A nanobody against a Campylobacter DUF2018 family protein

The binder covered a mostly helical surface of a DUF2018 family protein from Campylobacter, where leucine, methionine and isoleucine side chains lay among charged and polar ones. All structures and binding outcomes described here came from computation, and none was measured.

Target sequence: MDLLDEMLNHSPKEKFLQMLKHANSGAVERVMENFIKEHIALNELLESKGVDEEEIELYKMEKDYLLEERMNDYFIELTAKILGHGE

Starting nanobody: QVQLVESGGGLVQPGGSLRLSCAASGSISSMYAIGWYRQAPGEQRESVASMIVFDILDYADSVKGRFTISRDNAKNTVALQMNSLKPEDTAVYYCHAYVPRGGRFIDYWGQGTQVTVSS

Residues are numbered sequentially along each chain, without an antibody numbering scheme. Each trial made substitutions in the baseline, the best design up to that point, and was compared with it.

The first trial, I56Y, changed a CDR2 isoleucine that packed against target His22. The modelled interaction got weaker. Tyrosine formed a hydrogen bond to that histidine, but such a bond competes with water and may not have repaid the cost of fitting a larger ring.

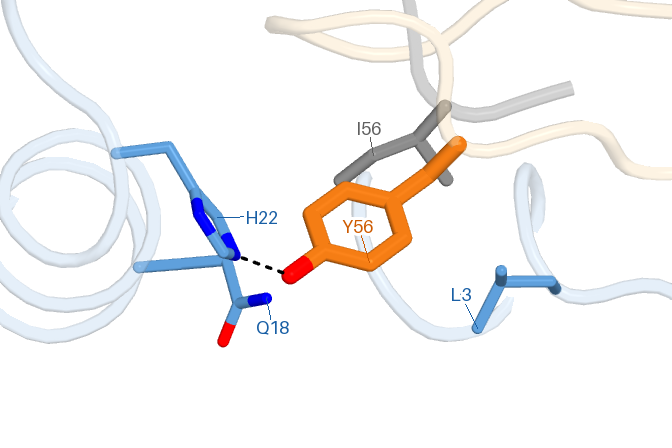
I56Y beside target Leu3, Gln18 and His22, with the old side chain in gray, the new one in orange and target residues in blue. Throughout, dashed lines are the polar contacts of just the one model drawn; only those that persist from model to model count as bonds in the text.

F54A removed a CDR2 ring that lay against target His22, Ala23 and Leu83. Predicted binding was essentially unchanged. Alanine made no lasting contact, but the binder's Val53 now reached His22, perhaps offsetting the loss. The baseline kept its phenylalanine.

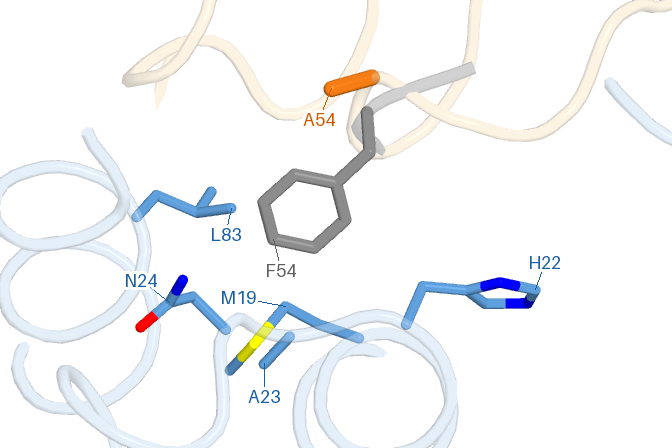
F54A with target Met19, His22, Ala23 and Leu83.

Y59F took the hydroxyl off a CDR2 tyrosine that only grazed target Met1. The modelled interface held level. Phenylalanine had no steady partner, suggesting that this position lay outside the working interface.

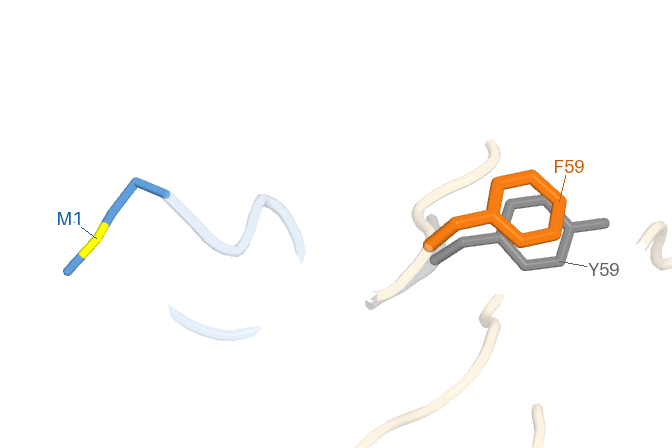
Y59F near target Met1.

D58R reversed the charge of a CDR2 aspartate that touched target Met1 and Leu3 and hydrogen-bonded to the backbone of Leu4. This was predicted to weaken binding. Arginine kept only Leu3, while the binder's Tyr32 lost target Thr79 and its Ser47 lost Met1. A carboxylate can accept hydrogen bonds from exposed backbone amides at the start of a helix, which an arginine side chain cannot do.

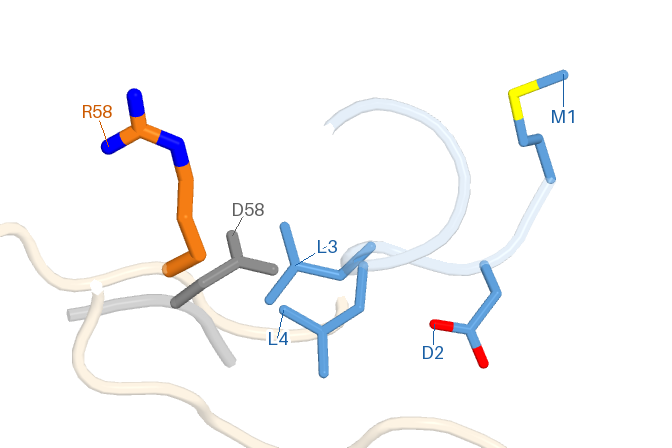
D58R with target Met1, Asp2, Leu3 and Leu4.

G102K added a long, positive side chain to a CDR3 glycine that brushed target Glu77. The modelled interface deteriorated. Lysine found no stable contact, even with that glutamate nearby. Elsewhere, the binder's Tyr37 gained target Leu4, but its Ser47 and Asp58 lost Met1, and Asp58 came close to target Asp2. That meeting of like charges may have contributed.

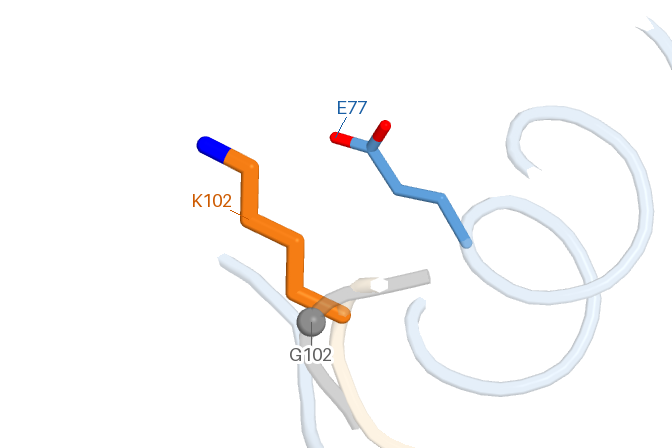
G102K near target Glu77.

Y32H + P100N + F105Y changed three binder residues together. Tyr32 in CDR1 packed against target Met7, Lys15 and Thr79 and hydrogen-bonded to the Lys15 backbone. In CDR3, Pro100 covered target Thr79, Ala80 and Leu83, and Phe105 met Lys15 and Ile76. The modelled interaction got much weaker, and the binder could no longer be placed reliably. All three replacements were more polar, which plausibly disrupted the packing, but their shares could not be separated.

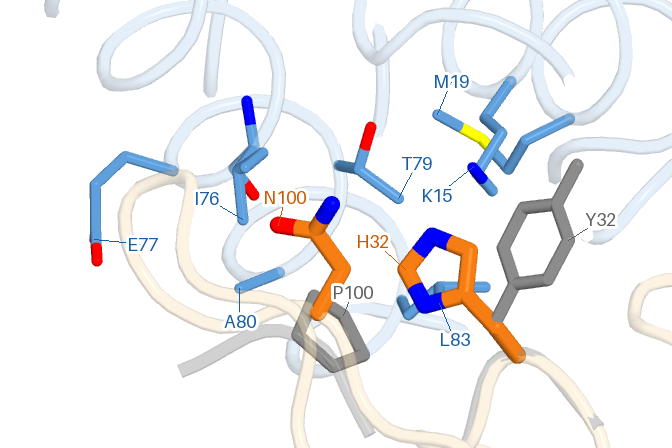
Y32H + P100N, from the variant laid onto the earlier design's pose, with target Lys15, Met19, Ile76, Thr79, Ala80 and Leu83.

P100T changed only the proline resting on target Thr79, Ala80 and Leu83. Predicted binding weakened sharply, again with no trustworthy binding arrangement. Proline offers a compact nonpolar ring and restricts the backbone, so it probably both fitted this patch and shaped CDR3. Neither threonine nor asparagine would do the same.

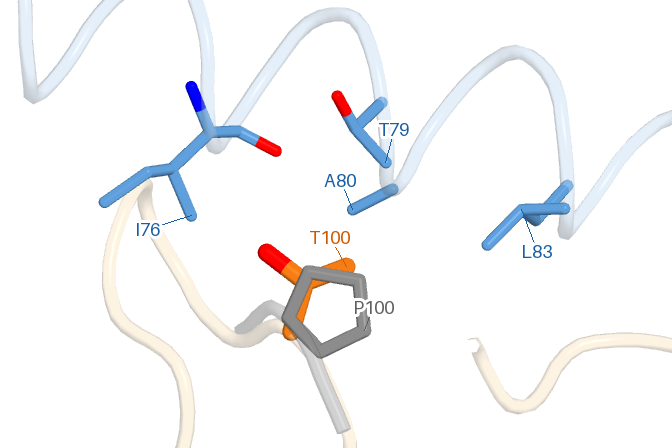
P100T laid onto the earlier design's pose, with target Ile76, Thr79, Ala80 and Leu83.

S30D put a negative charge on a CDR1 serine at the fringe of target Leu83 and Gly84. The modelled interaction weakened. Aspartate made the same marginal contacts, so these did not explain the result, though a charge beside a nonpolar patch can be costly.

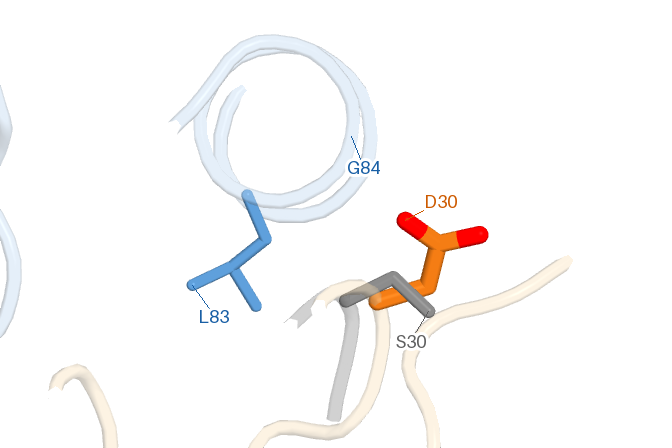
S30D near target Leu83 and Gly84.

Y32L replaced the tyrosine that touched target Met7, Lys15 and Thr79. The substitution was predicted to weaken binding. Leucine packed against Met7, Lys15 and Met19, but lost Thr79 and the hydrogen bond to the Lys15 backbone. Those losses apparently outweighed new contacts from the binder's Asp58 to the target's Leu3 backbone and from its Phe105 to target Pro12.

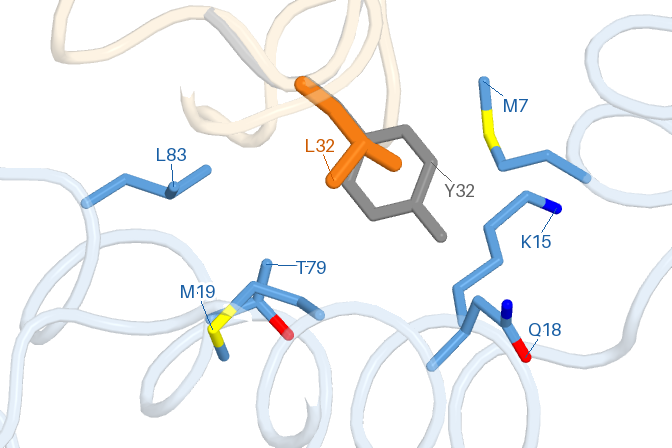
Y32L with target Met7, Lys15, Met19 and Thr79.

G102P stiffened CDR3 at the glycine skirting target Glu77. There was no appreciable change in predicted binding, and the baseline stood. Proline, like lysine before it, made no persistent contact. Its tolerance suggested that lysine's problem lay in length or charge rather than in the loss of glycine.

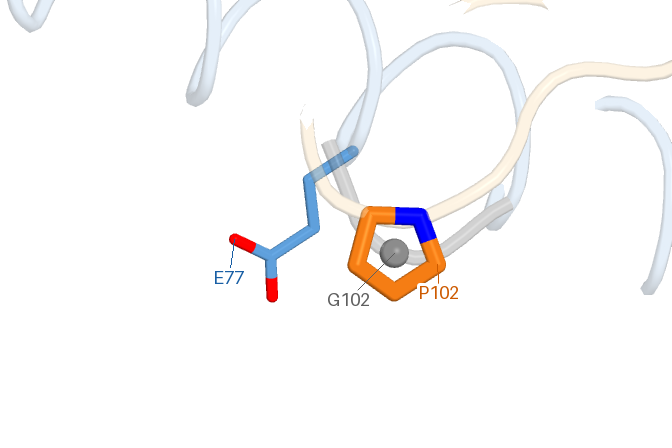
G102P near target Glu77.

I56S + G103L + R104K altered the isoleucine on target His22, a CDR3 glycine whose backbone hydrogen-bonded to target Glu77, and an arginine that grazed target Ile76. The modelled interaction stayed about as strong, and the set was not kept. Ser56 let go of His22, Leu103 packed against target Asp73 and Glu77, and Lys104 remained marginal. The binder's Asp58 also moved its hydrogen bond from the target's Leu4 backbone to Leu3. Gains and losses, including other packing shifts, may have cancelled.

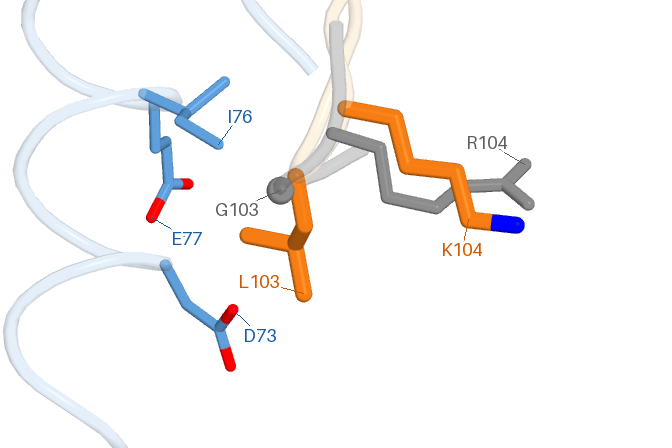
G103L + R104K with target Asp73, Ile76 and Glu77.

S29T + Y98F + G103S changed a CDR1 serine just reaching target Leu83, a CDR3 tyrosine on target Leu8 and Lys15, and the glycine bonded to Glu77. The modelled interface improved, and this became the baseline. Thr29 and Phe98 kept their predecessors' contacts. Ser103 packed against target Asp73 and Glu77, and the binder's Gly102 formed a backbone-to-backbone hydrogen bond with Glu77, although Tyr32 lost target Met7 and Thr79. A better seated CDR3 was a plausible cause, but no single substitution could be credited.

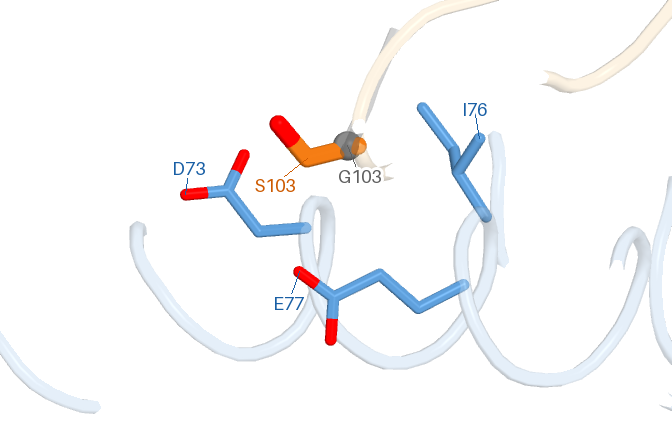
G103S with target Asp73, Ile76 and Glu77.

R104M removed the charge from the CDR3 arginine at the edge of target Ile76. Predicted binding hardly moved, so arginine stayed. Methionine was just as peripheral, as lysine had been, implying that this side chain contributed little.

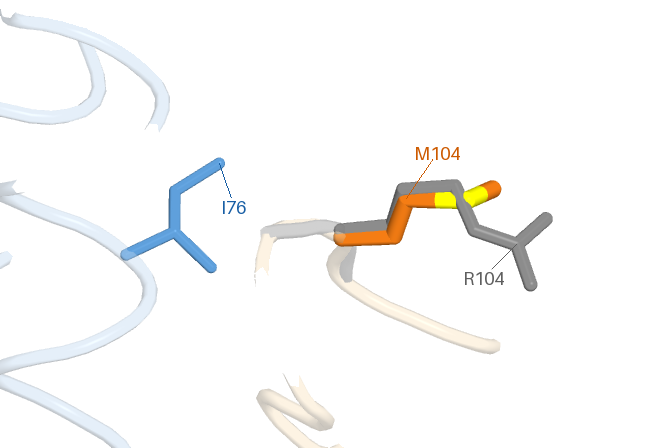
R104M near target Ile76.

A33V enlarged a CDR1 alanine that had no steady contact with the target. It was predicted to strengthen binding and was carried forward. Valine reached target Leu4, probably filling a small nonpolar gap. Other binder residues gained contacts too: Tyr32 recovered target Thr79, Ile52 reached Leu3, and Phe54 reached Met19.

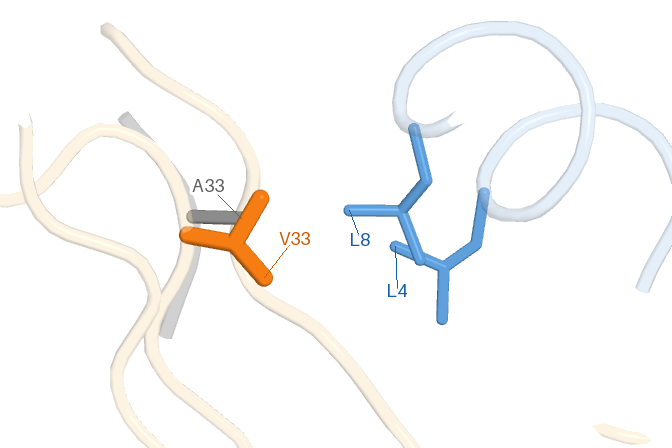
A33V with target Leu4 and Leu8.

V53L lengthened a CDR2 valine that had started on target Met19 and in this baseline touched Leu83. The modelled interaction got stronger, making this the new baseline. Leucine spanned target Gln18, Met19 and His22, and the binder's Ile56 regained His22, while its Phe54 lost Met19 and Ala23. The extra reach likely let one nonpolar side chain cover neighbouring turns of the target helix.

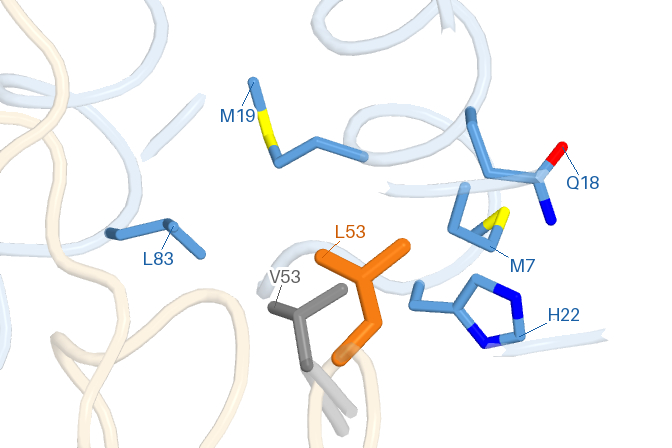
V53L with target Gln18, Met19, His22 and Leu83.

Y32W enlarged the tyrosine that now packed against target Lys15, Thr79 and Leu83 while still bonding to the Lys15 backbone. The modelled interface deteriorated. Tryptophan touched only Met7 and Lys15. Like leucine, it lost both the hydrogen bond and Thr79, suggesting that this site needed tyrosine's particular shape and hydroxyl more than bulk.

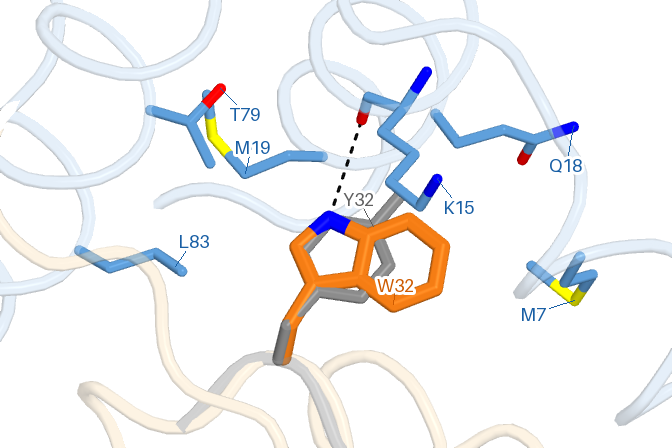
Y32W with target Met7, Lys15, Thr79 and Leu83.

L53N + D58L + S103Y replaced the leucine on target Gln18, Met19 and His22, the aspartate now touching only target Leu3, and the serine on target Asp73 and Glu77. Binding was predicted to weaken greatly. Asn53 packed against Met19 and hydrogen-bonded to its backbone, but gave up Gln18 and His22. Leu58 touched Leu3 and Leu4, and Tyr103 kept serine's partners. The binder's Tyr32, Val33 and Ile56 lost target Thr79, Leu4 and His22, respectively. This widespread loosening probably mattered, though it could not be pinned on one substitution.

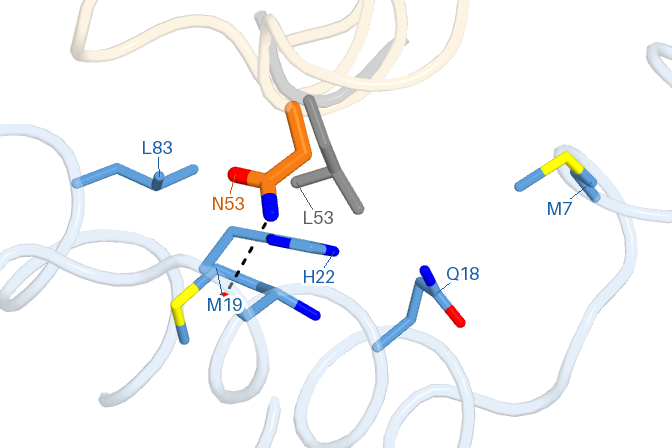
L53N with target Gln18, Met19 and His22.

The best design overall carried S29T + A33V + V53L + Y98F + G103S. Its predicted binding was far stronger than the starting nanobody's, and its interface was modelled with confidence.

Final nanobody: QVQLVESGGGLVQPGGSLRLSCAASGSITSMYVIGWYRQAPGEQRESVASMILFDILDYADSVKGRFTISRDNAKNTVALQMNSLKPEDTAVYYCHAFVPRGSRFIDYWGQGTQVTVSS

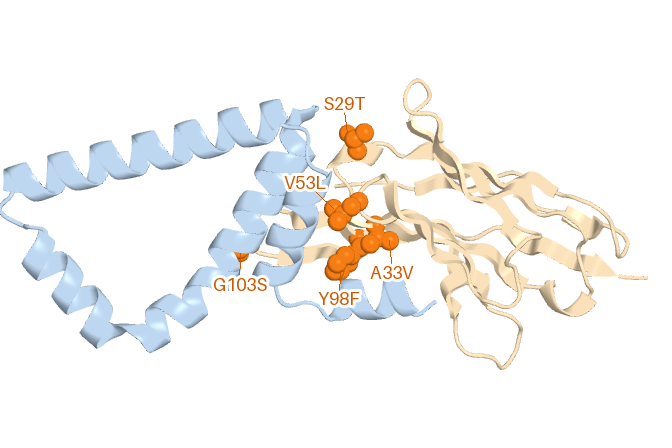
The final complex, with the target in pale blue, the binder in pale orange and side chains that differ from the start as orange spheres.

For this target, the predictions favored close nonpolar packing supported by a few hydrogen bonds to its backbone. The clearest needs in the binder were Pro100 against target Thr79, Ala80 and Leu83, and Tyr32 bonded to the backbone of target Lys15. Modest aliphatic enlargements helped: valine at 33, joining Ser50 and Ile52 around target Leu4, and leucine at 53, across target Gln18, Met19 and His22. The binder's Phe98 and Phe105 packed against target Lys15, and its Gly102 and Ser103 met Glu77, although position 98, position 105 and Ser103 were never tested singly. Binder positions 54, 59 and 104 tolerated the replacements tried.

The predictions favored keeping the binder's Asp58, and avoiding polar replacements for Pro100, leucine or tryptophan at 32, tyrosine at 56, aspartate at 30 and lysine at 102. A new hydrogen bond or a nearby opposite charge was not enough by itself to strengthen the modelled interaction.